# Substitutions in a minibinder against a bS18 acetyltransferase

The target was the [ribosomal protein bS18]-alanine N-acetyltransferase from Terriglobia.

Target sequence: MSKSGAEAPRRVNPALQIRPASRDDLPAIAAIQSASPQASSWEPLDYDCYVAVEDGIIRGFLVTRRTAPDEAEILNLAVDPSFRRRGIAKRLAQNALRTSPGRWFLEVRESNRAAIALYESLGFRPVGTRQNYYEHPPEAAIVMSFFS

Starting minibinder sequence: MSKEEEIKELVITLYSKLKKYAGEEKAEELIEEVIEILEKVMGDDEKFQNTLPFVYRFLLNEYRRRQ

Predicted complex (target, then binder):
């Protein structure tokens, strides 16, 4: 059986830890971000960043922002390409949803089927679209929402 | 705008703000690291566009919180 023809269920490494990012994490986070598109916005934002760490190495990160006492957004979620499909993104998102109850929103490229499926598995549902939201290349966003 | 011009614009703006938040010596140190990070991706347009706005926002958010 070829590795490309079968997918076993992936399990999150029990040693995986999620913590707030610090300044010293920037080179590792930037390397992961370089391989991942994000919404193009050139403004300082008041947001939180969390990293997933395995064997002392950052494998992924999540950026969130609280927009009201009971409302938050996922702004960015990226995992090292070599470590995708191991549940790291799901673990990062679950941690945020669990520790910050309320209504959550996000935007995702409509072509990003993997991310849409991930968010649906967490209980997010599509609630709208935004035309011409992304650039490089131009693409609509699916707006998704979750209430916990 | 060329990548070199984008880096120059980012450095000028970022240095001014980081100097205010963290002082001149730390601001100079951080700018050197930013340039190193961006130079690693200058050869790839997509990676550059993914990286440049993130580095700017990350550092400003990190140091603004210390206010």
């Amino acid at each position: 059986m070829s590795k490309s023809g079968a997918e076993a269920p992936r399990r999150v490494n029990p040693a995986l830890q999620i913590r707030p990012a610090s300044r010293d994490d920037l080179p590792a986070i930037a390397a992961i971000q370089s391989a991942s598109p994000q919404a193009s916005s050139w403004e300082p934002l008041d947001y939180d960043c969390y990293v997933a760490v395995e064997d002392g190495i950052i494998r992924g990160f999540l950026v969130t922002r609280r927009t009201a006492p009971d409302e938050a957004e996922i702004l960015n979620l990226a995992v090292d390409p070599s470590f995708r499909r191991r549940g790291i993104a799901k673990r990062l998102a679950q941690n945020a949803l669990r520790t910050s109850p309320g209504r959550w929103f996000l935007e995702v490229r409509e072509s990003n089927r993997a991310a849409i499926a991930l968010y649906e598995s967490l209980g997010f549902r599509p609630v709208g679209t935004r035309q011409n939201y992304y650039e490089h290349p131009p693409e609509a966003a699916i707006v998704m929402s979750f209430f916990s | 705008m060329s990548k070199e011009e984008e880096i120059k614009e980012l450095v000028i703006t970022l240095y001014s703000k980081l100097k205010k938040y963290a002082g001149e010596e730390k601001a100079e140190e951080l700018i050197e690291e930013v340039i190193e990070i961006l130079e690693k991706v200058m050869g790839d347009d997509e990676k550059f566009q993914n990286t440049l706005p993130f580095v700017y926002r990350f550092l400003l958010n990190e140091y603004r919180r210390r206010q």

All structures were predicted, and all binding outcomes were computed from their interfaces rather than measured.

## Mutant 1: P53K

P53K was predicted to be a large setback relative to the starting design. Pro53, in the binder's third helix, only grazed target Gln38, yet with lysine there the binder could not be placed reliably. A long, charged side chain may have fitted poorly at this margin. The starting design remained the current lead.

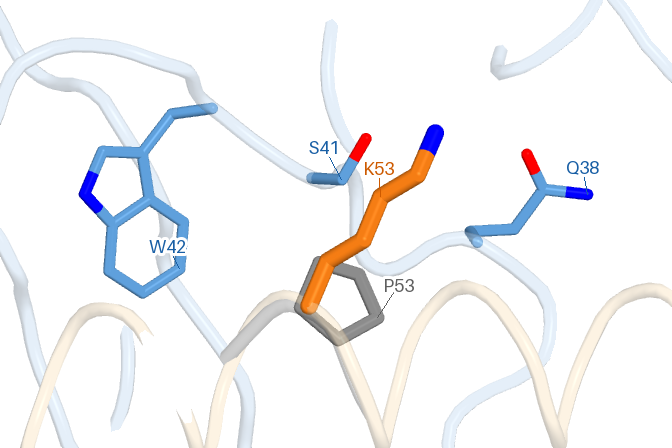
P53K near target Gln38, Ser41 and Trp42, with the old side chain gray, the new one orange and target residues blue. These views use one predicted model apiece and draw its polar contacts as dashes; only those that persist from model to model count as bonds in the text.

## Mutant 2: R66K

With R66K in the binder, the complex was expected to be about as stable as before. Neither arginine nor lysine at this position in the C-terminal loop made a persistent target contact, so there was apparently little to gain or lose. The substitution was not kept.

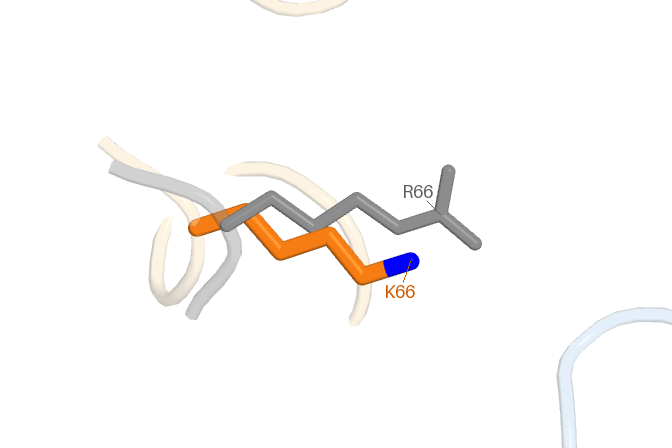
R66K, with no target residue close enough to be drawn.

## Mutant 3: P53I

After P53I, the binder showed a predicted loss in affinity relative to the current lead. Proline's glancing contact with target Gln38 gave way to an uncertain binding mode. Since uncharged isoleucine was also disfavored, proline's compactness or its effect on helix shape may have mattered.

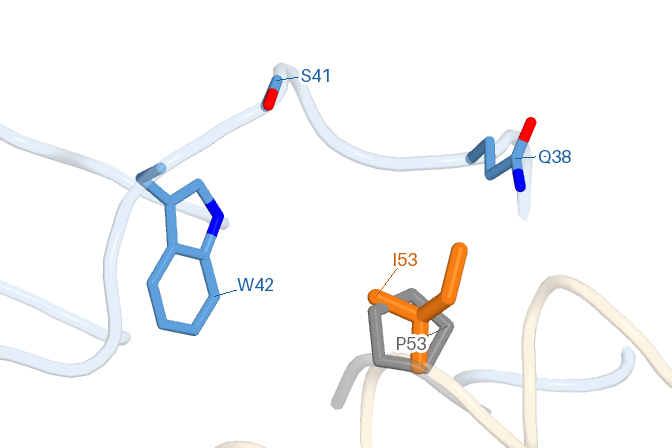
P53I near target Gln38, Ser41 and Trp42.

## Mutant 4: E62K

The prediction classed E62K as strongly affinity-reducing. Glu62, in the binder's third helix, had rested against target Arg23, whereas the mutant had no dependable placement. Reversing the charge beside an arginine plausibly introduced repulsion, and the current lead was retained.

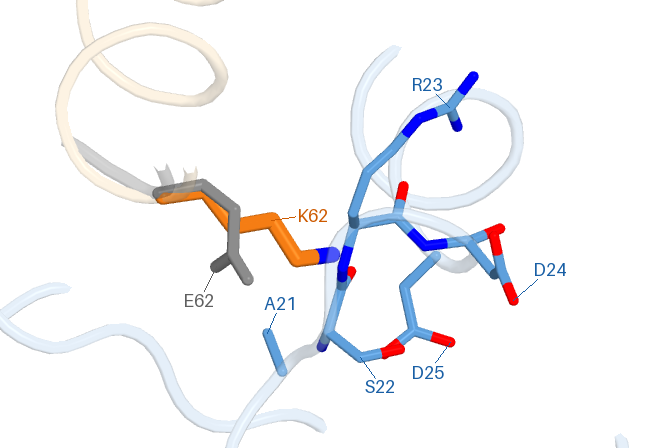
E62K laid onto the earlier design's pose, near target Ser22, Arg23, Asp24 and Asp25.

## Mutant 5: R65I

Introducing R65I was predicted to raise binding to the target. In the binder's terminal loop, Arg65 had formed a salt bridge with target Asp48 and a hydrogen bond to the backbone of target Tyr47. Ile65 made no lasting contact, and some packing against target Ser36 and Cys49 also disappeared. However, binder Arg66 gained a salt bridge with target Asp46, suggesting that the loop had found a more favorable anchor. This mutant became the current lead.

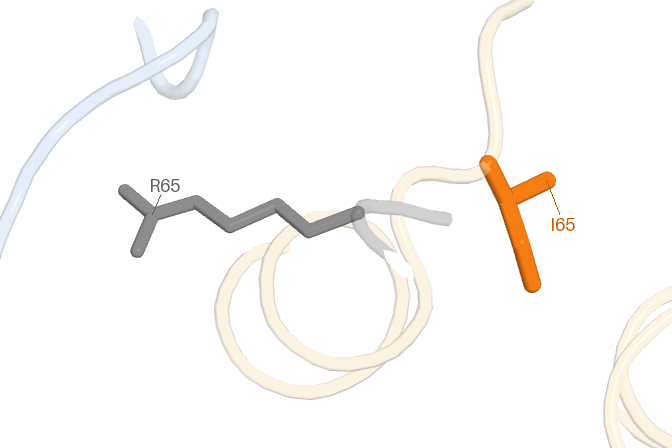
R65I, with the old binder laid onto the new pose and no target residue close enough to be drawn.

## Mutant 6: R66K

R66K was now likely to be a large setback. Binder Arg66 had paired with target Asp46, but Lys66 merely brushed target Leu45, and contacts with target Gln38 and Leu26 were lost elsewhere. Lysine kept the charge but perhaps lacked arginine's reach and hydrogen-bonding geometry. A previously neutral substitution thus appeared costly once the residue had a partner.

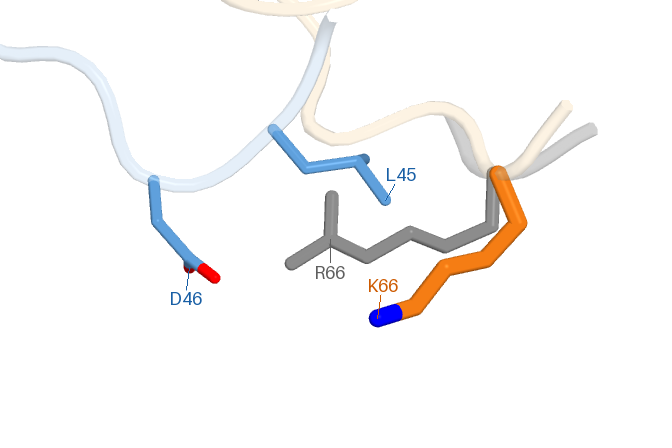
R66K beside target Leu45 and Asp46.

## Mutant 7: P53K

With P53K added to the current lead, the complex was expected to be far less stable. Binder Pro53 still lay only lightly against target Gln38, and lysine again left the binding mode unresolved. The altered loop had evidently not made this position more tolerant.

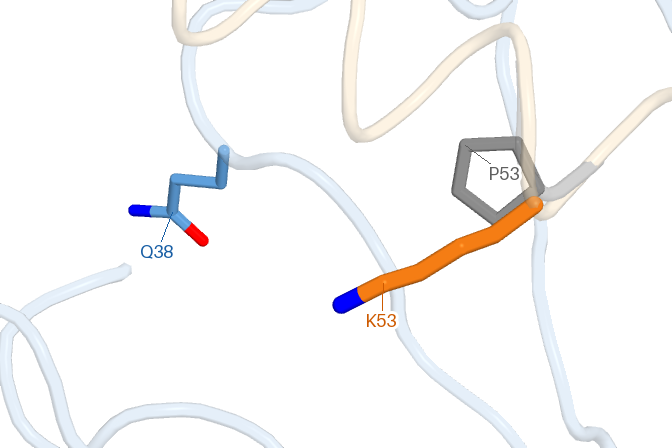
P53K beside target Gln38.

## Mutant 8: R57M

After R57M, modelled affinity fell far below that of the current lead. Arg57, in the binder's third helix, had packed against target Pro44, and the mutant could not be positioned with confidence. Methionine preserved a long, flexible chain, so arginine's charged, hydrogen-bonding tip may have been the missing feature.

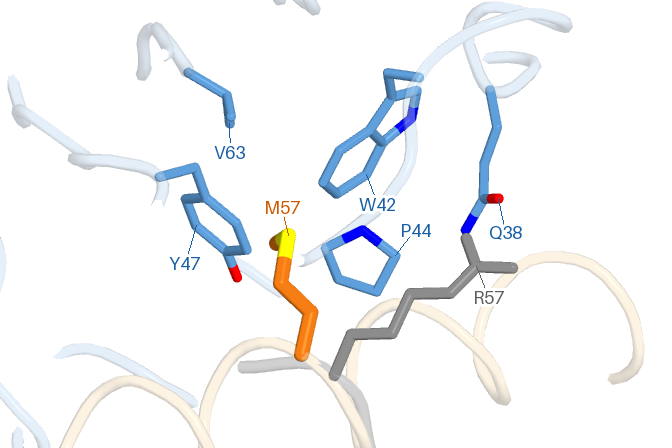
R57M laid onto the earlier design's pose, near target Trp42, Pro44 and Tyr47.

## Mutant 9: N61H

N61H was computed to be strongly affinity-reducing. In the binder's third helix, both Asn61 and His61 lay against target Tyr47 and hydrogen-bonded to its backbone, so the local contacts did not explain the result. The bulkier ring may have disturbed the nearby loop, since binder Arg66 lost its salt bridge with target Asp46.

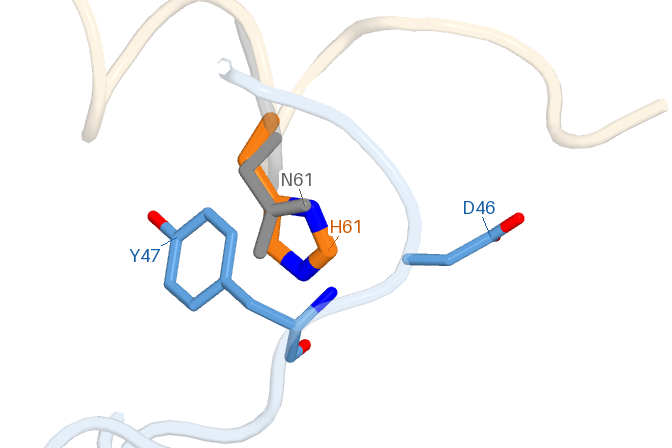
N61H beside target Asp46 and Tyr47.

## Mutant 10: V55M

Introducing V55M was predicted to lower binding sharply. Valine and methionine at this third-helix position both touched target Leu26, but the backbone of binder Asn50 lost a hydrogen bond to target Gln38. The longer side chain may have nudged the helix out of a position that compact valine allowed.

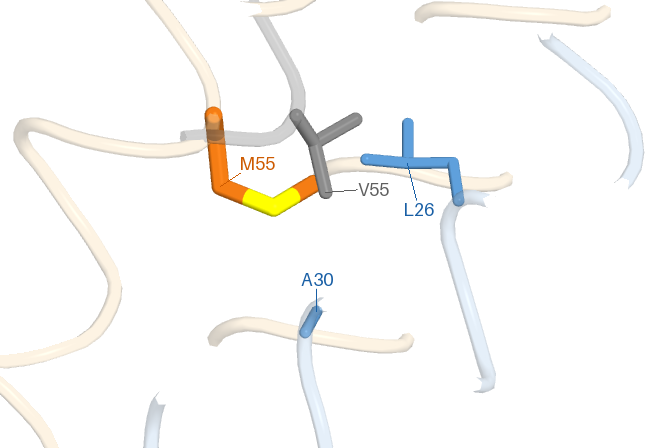
V55M near target Leu26 and Ala30.

## Mutant 11: R57L

R57L was likely to be a major setback. In place of binder Arg57 resting on target Pro44, the prediction offered no trustworthy arrangement of the complex. Together with R57M, this suggested that hydrophobic bulk alone could not replace arginine. The current lead still carried only R65I.

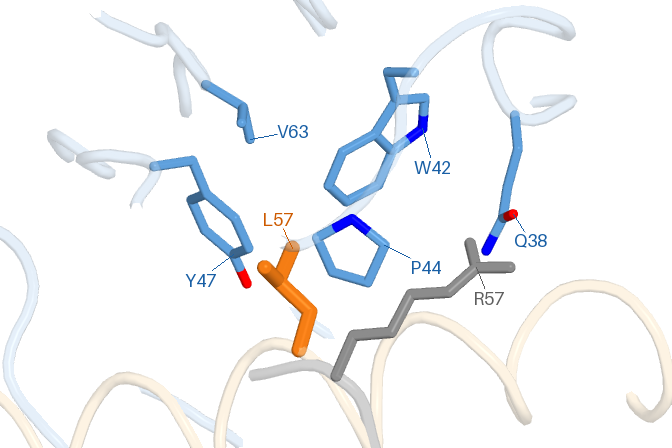
R57L laid onto the earlier design's pose, near target Trp42, Pro44 and Tyr47.

## Mutant 12: E62Y

Once the binder acquired E62Y, the complex was expected to be more stable. Glutamate had contacted only target Arg23, whereas tyrosine covered both Ser22 and Arg23. A close approach of like charges between binder Lys26 and target Arg23 also disappeared. An aromatic ring plausibly offered the arginine a broad surface without the repulsion that lysine would bring. E62Y+R65I became the current lead.

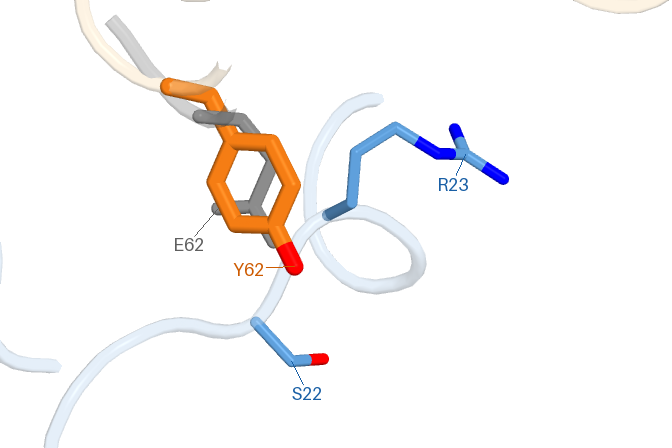
E62Y beside target Ser22 and Arg23.

## Mutant 13: L30F

After L30F, the binder showed lower predicted affinity than the current lead. Leu30, in the binder's second helix, lay against target Arg23, and Phe30 did the same. The contacts gave no clear explanation, although another ring may have crowded an arginine already surrounded by binder side chains.

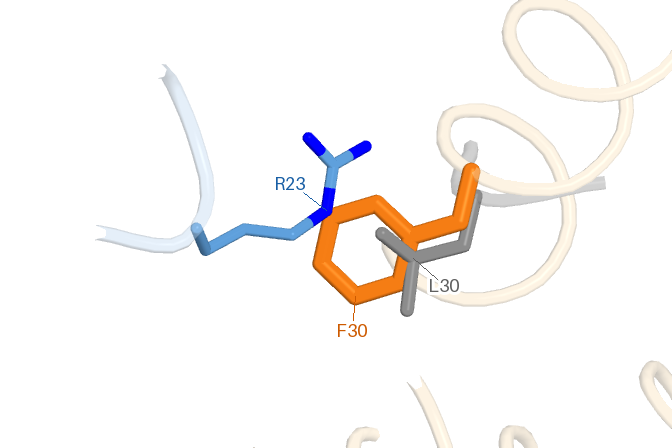
L30F beside target Arg23.

## Mutant 14: L59Y

The prediction marked L59Y as strongly affinity-reducing. Leu59, in the binder's third helix, had fitted against target Arg23 and Leu26, but no well-defined complex emerged with tyrosine. Its larger ring and polar hydroxyl probably suited this partly hydrophobic site poorly.

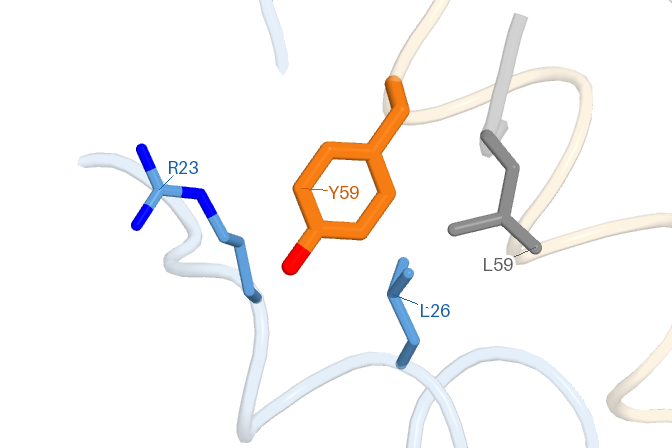
L59Y near target Arg23 and Leu26.

## Mutant 15: N61Q

Introducing N61Q was expected to lower binding. Binder Asn61 now hydrogen-bonded to the backbones of both target Asp46 and Tyr47. Gln61 touched both residues but kept only the bond to Tyr47, as though one extra methylene had carried the amide past its best position.

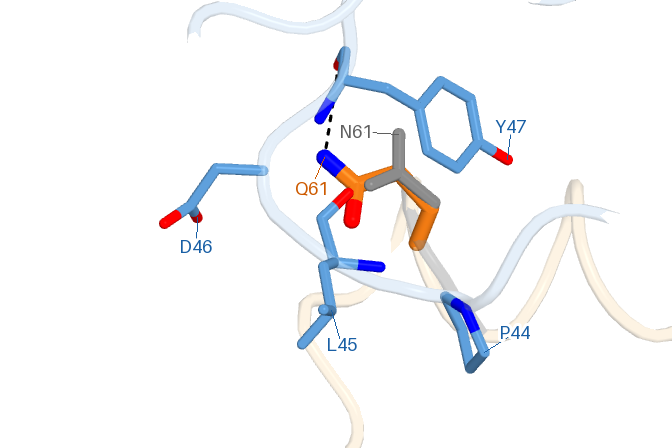
N61Q near target Pro44, Leu45, Asp46 and Tyr47.

## Mutant 16: L30V

L30V was likely to be an improvement. Unlike leucine, valine scarcely reached target Arg23, but binder Tyr63 gained a hydrogen bond to that arginine, while binder Phe58 lost contact with target Ile29. The smaller residue may have given the arginine room to settle, consistent with the opposite result for phenylalanine. L30V+E62Y+R65I became the current lead.

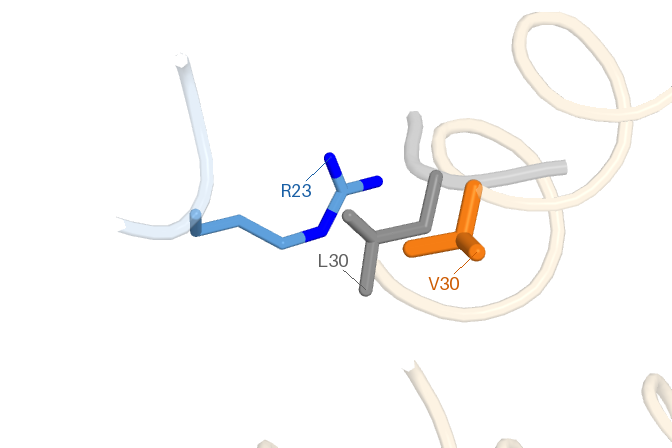
L30V beside target Arg23.

## Mutant 17: N61M

With N61M in the binder, the modelled complex was less stable. Methionine lay against target Tyr47 and Cys49 but could not reproduce asparagine's hydrogen bonds to the target backbone. The backbone of binder Phe58 also lost its bond to target Tyr47. Renewed packing against target Ile29 and Ser22 apparently did not compensate.

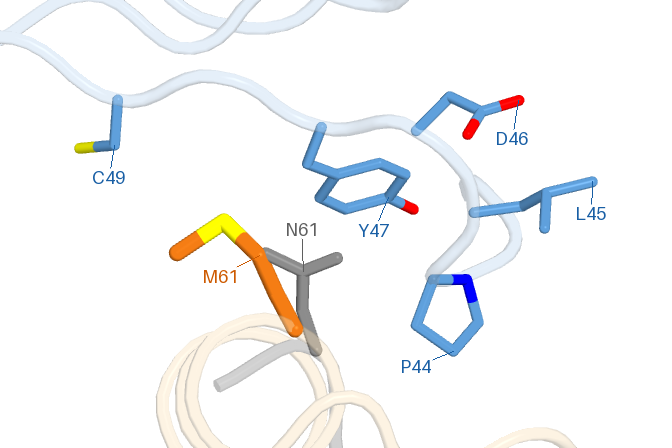
N61M near target Asp46, Tyr47 and Cys49.

## Mutant 18: V41K

After V41K, the binder showed a large predicted loss in affinity relative to the current lead. Val41, in the binder's second helix, only skimmed target Ser34, yet the mutant had no reliable placement. So slight a contact did not explain the loss; lysine may instead have disrupted the binder's own packing. The substitution was not kept.

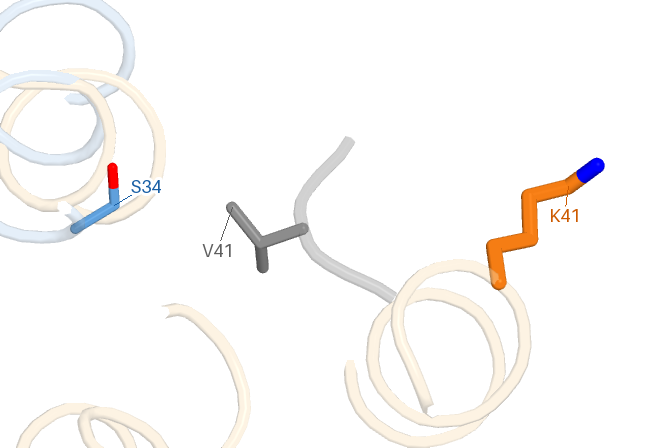
V41K laid onto the earlier design's pose, beside target Ser34.

## The final design and the target's preferences

The best design carried L30V+E62Y+R65I. Its interface was confidently modelled, and it was predicted to bind far better than the starting design.

Final sequence: MSKEEEIKELVITLYSKLKKYAGEEKAEEVIEEVIEILEKVMGDDEKFQNTLPFVYRFLLNYYRIRQ

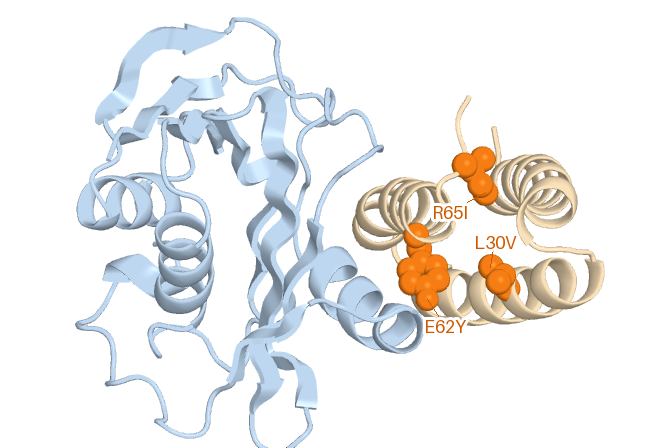
The final complex, with the target pale blue, the binder pale orange and the side chains of L30V+E62Y+R65I as orange spheres.

The predictions favored an interface carried mainly by the binder's third helix, with hydrophobic side chains at its center. Binder Phe54 lay against target Ile29, Gln33, Trp42 and Phe61, while binder Val55, Phe58 and Leu59, joined by Ile37 from the second helix, gathered around target Leu26. Around target Arg23, the preferred binder supplied a salt bridge from Glu33, aromatic surfaces from Tyr62 and Tyr63, and a small residue at position 30.

The favored polar contacts largely addressed the target's backbone: binder Asn50 bonded to target Ser34 and Ser36, binder Arg57 to target Trp42, and the short amide of binder Asn61 to target Asp46 and Tyr47. With isoleucine at binder position 65, arginine was preferred at 66, where it paired with target Asp46.

Within the binder, the predictions favored keeping Pro53, Arg57 and Asn61, avoiding the larger side chains tried at positions 30, 55 and 59, and avoiding lysine at 41, at 62 and, once its salt bridge had formed, at 66.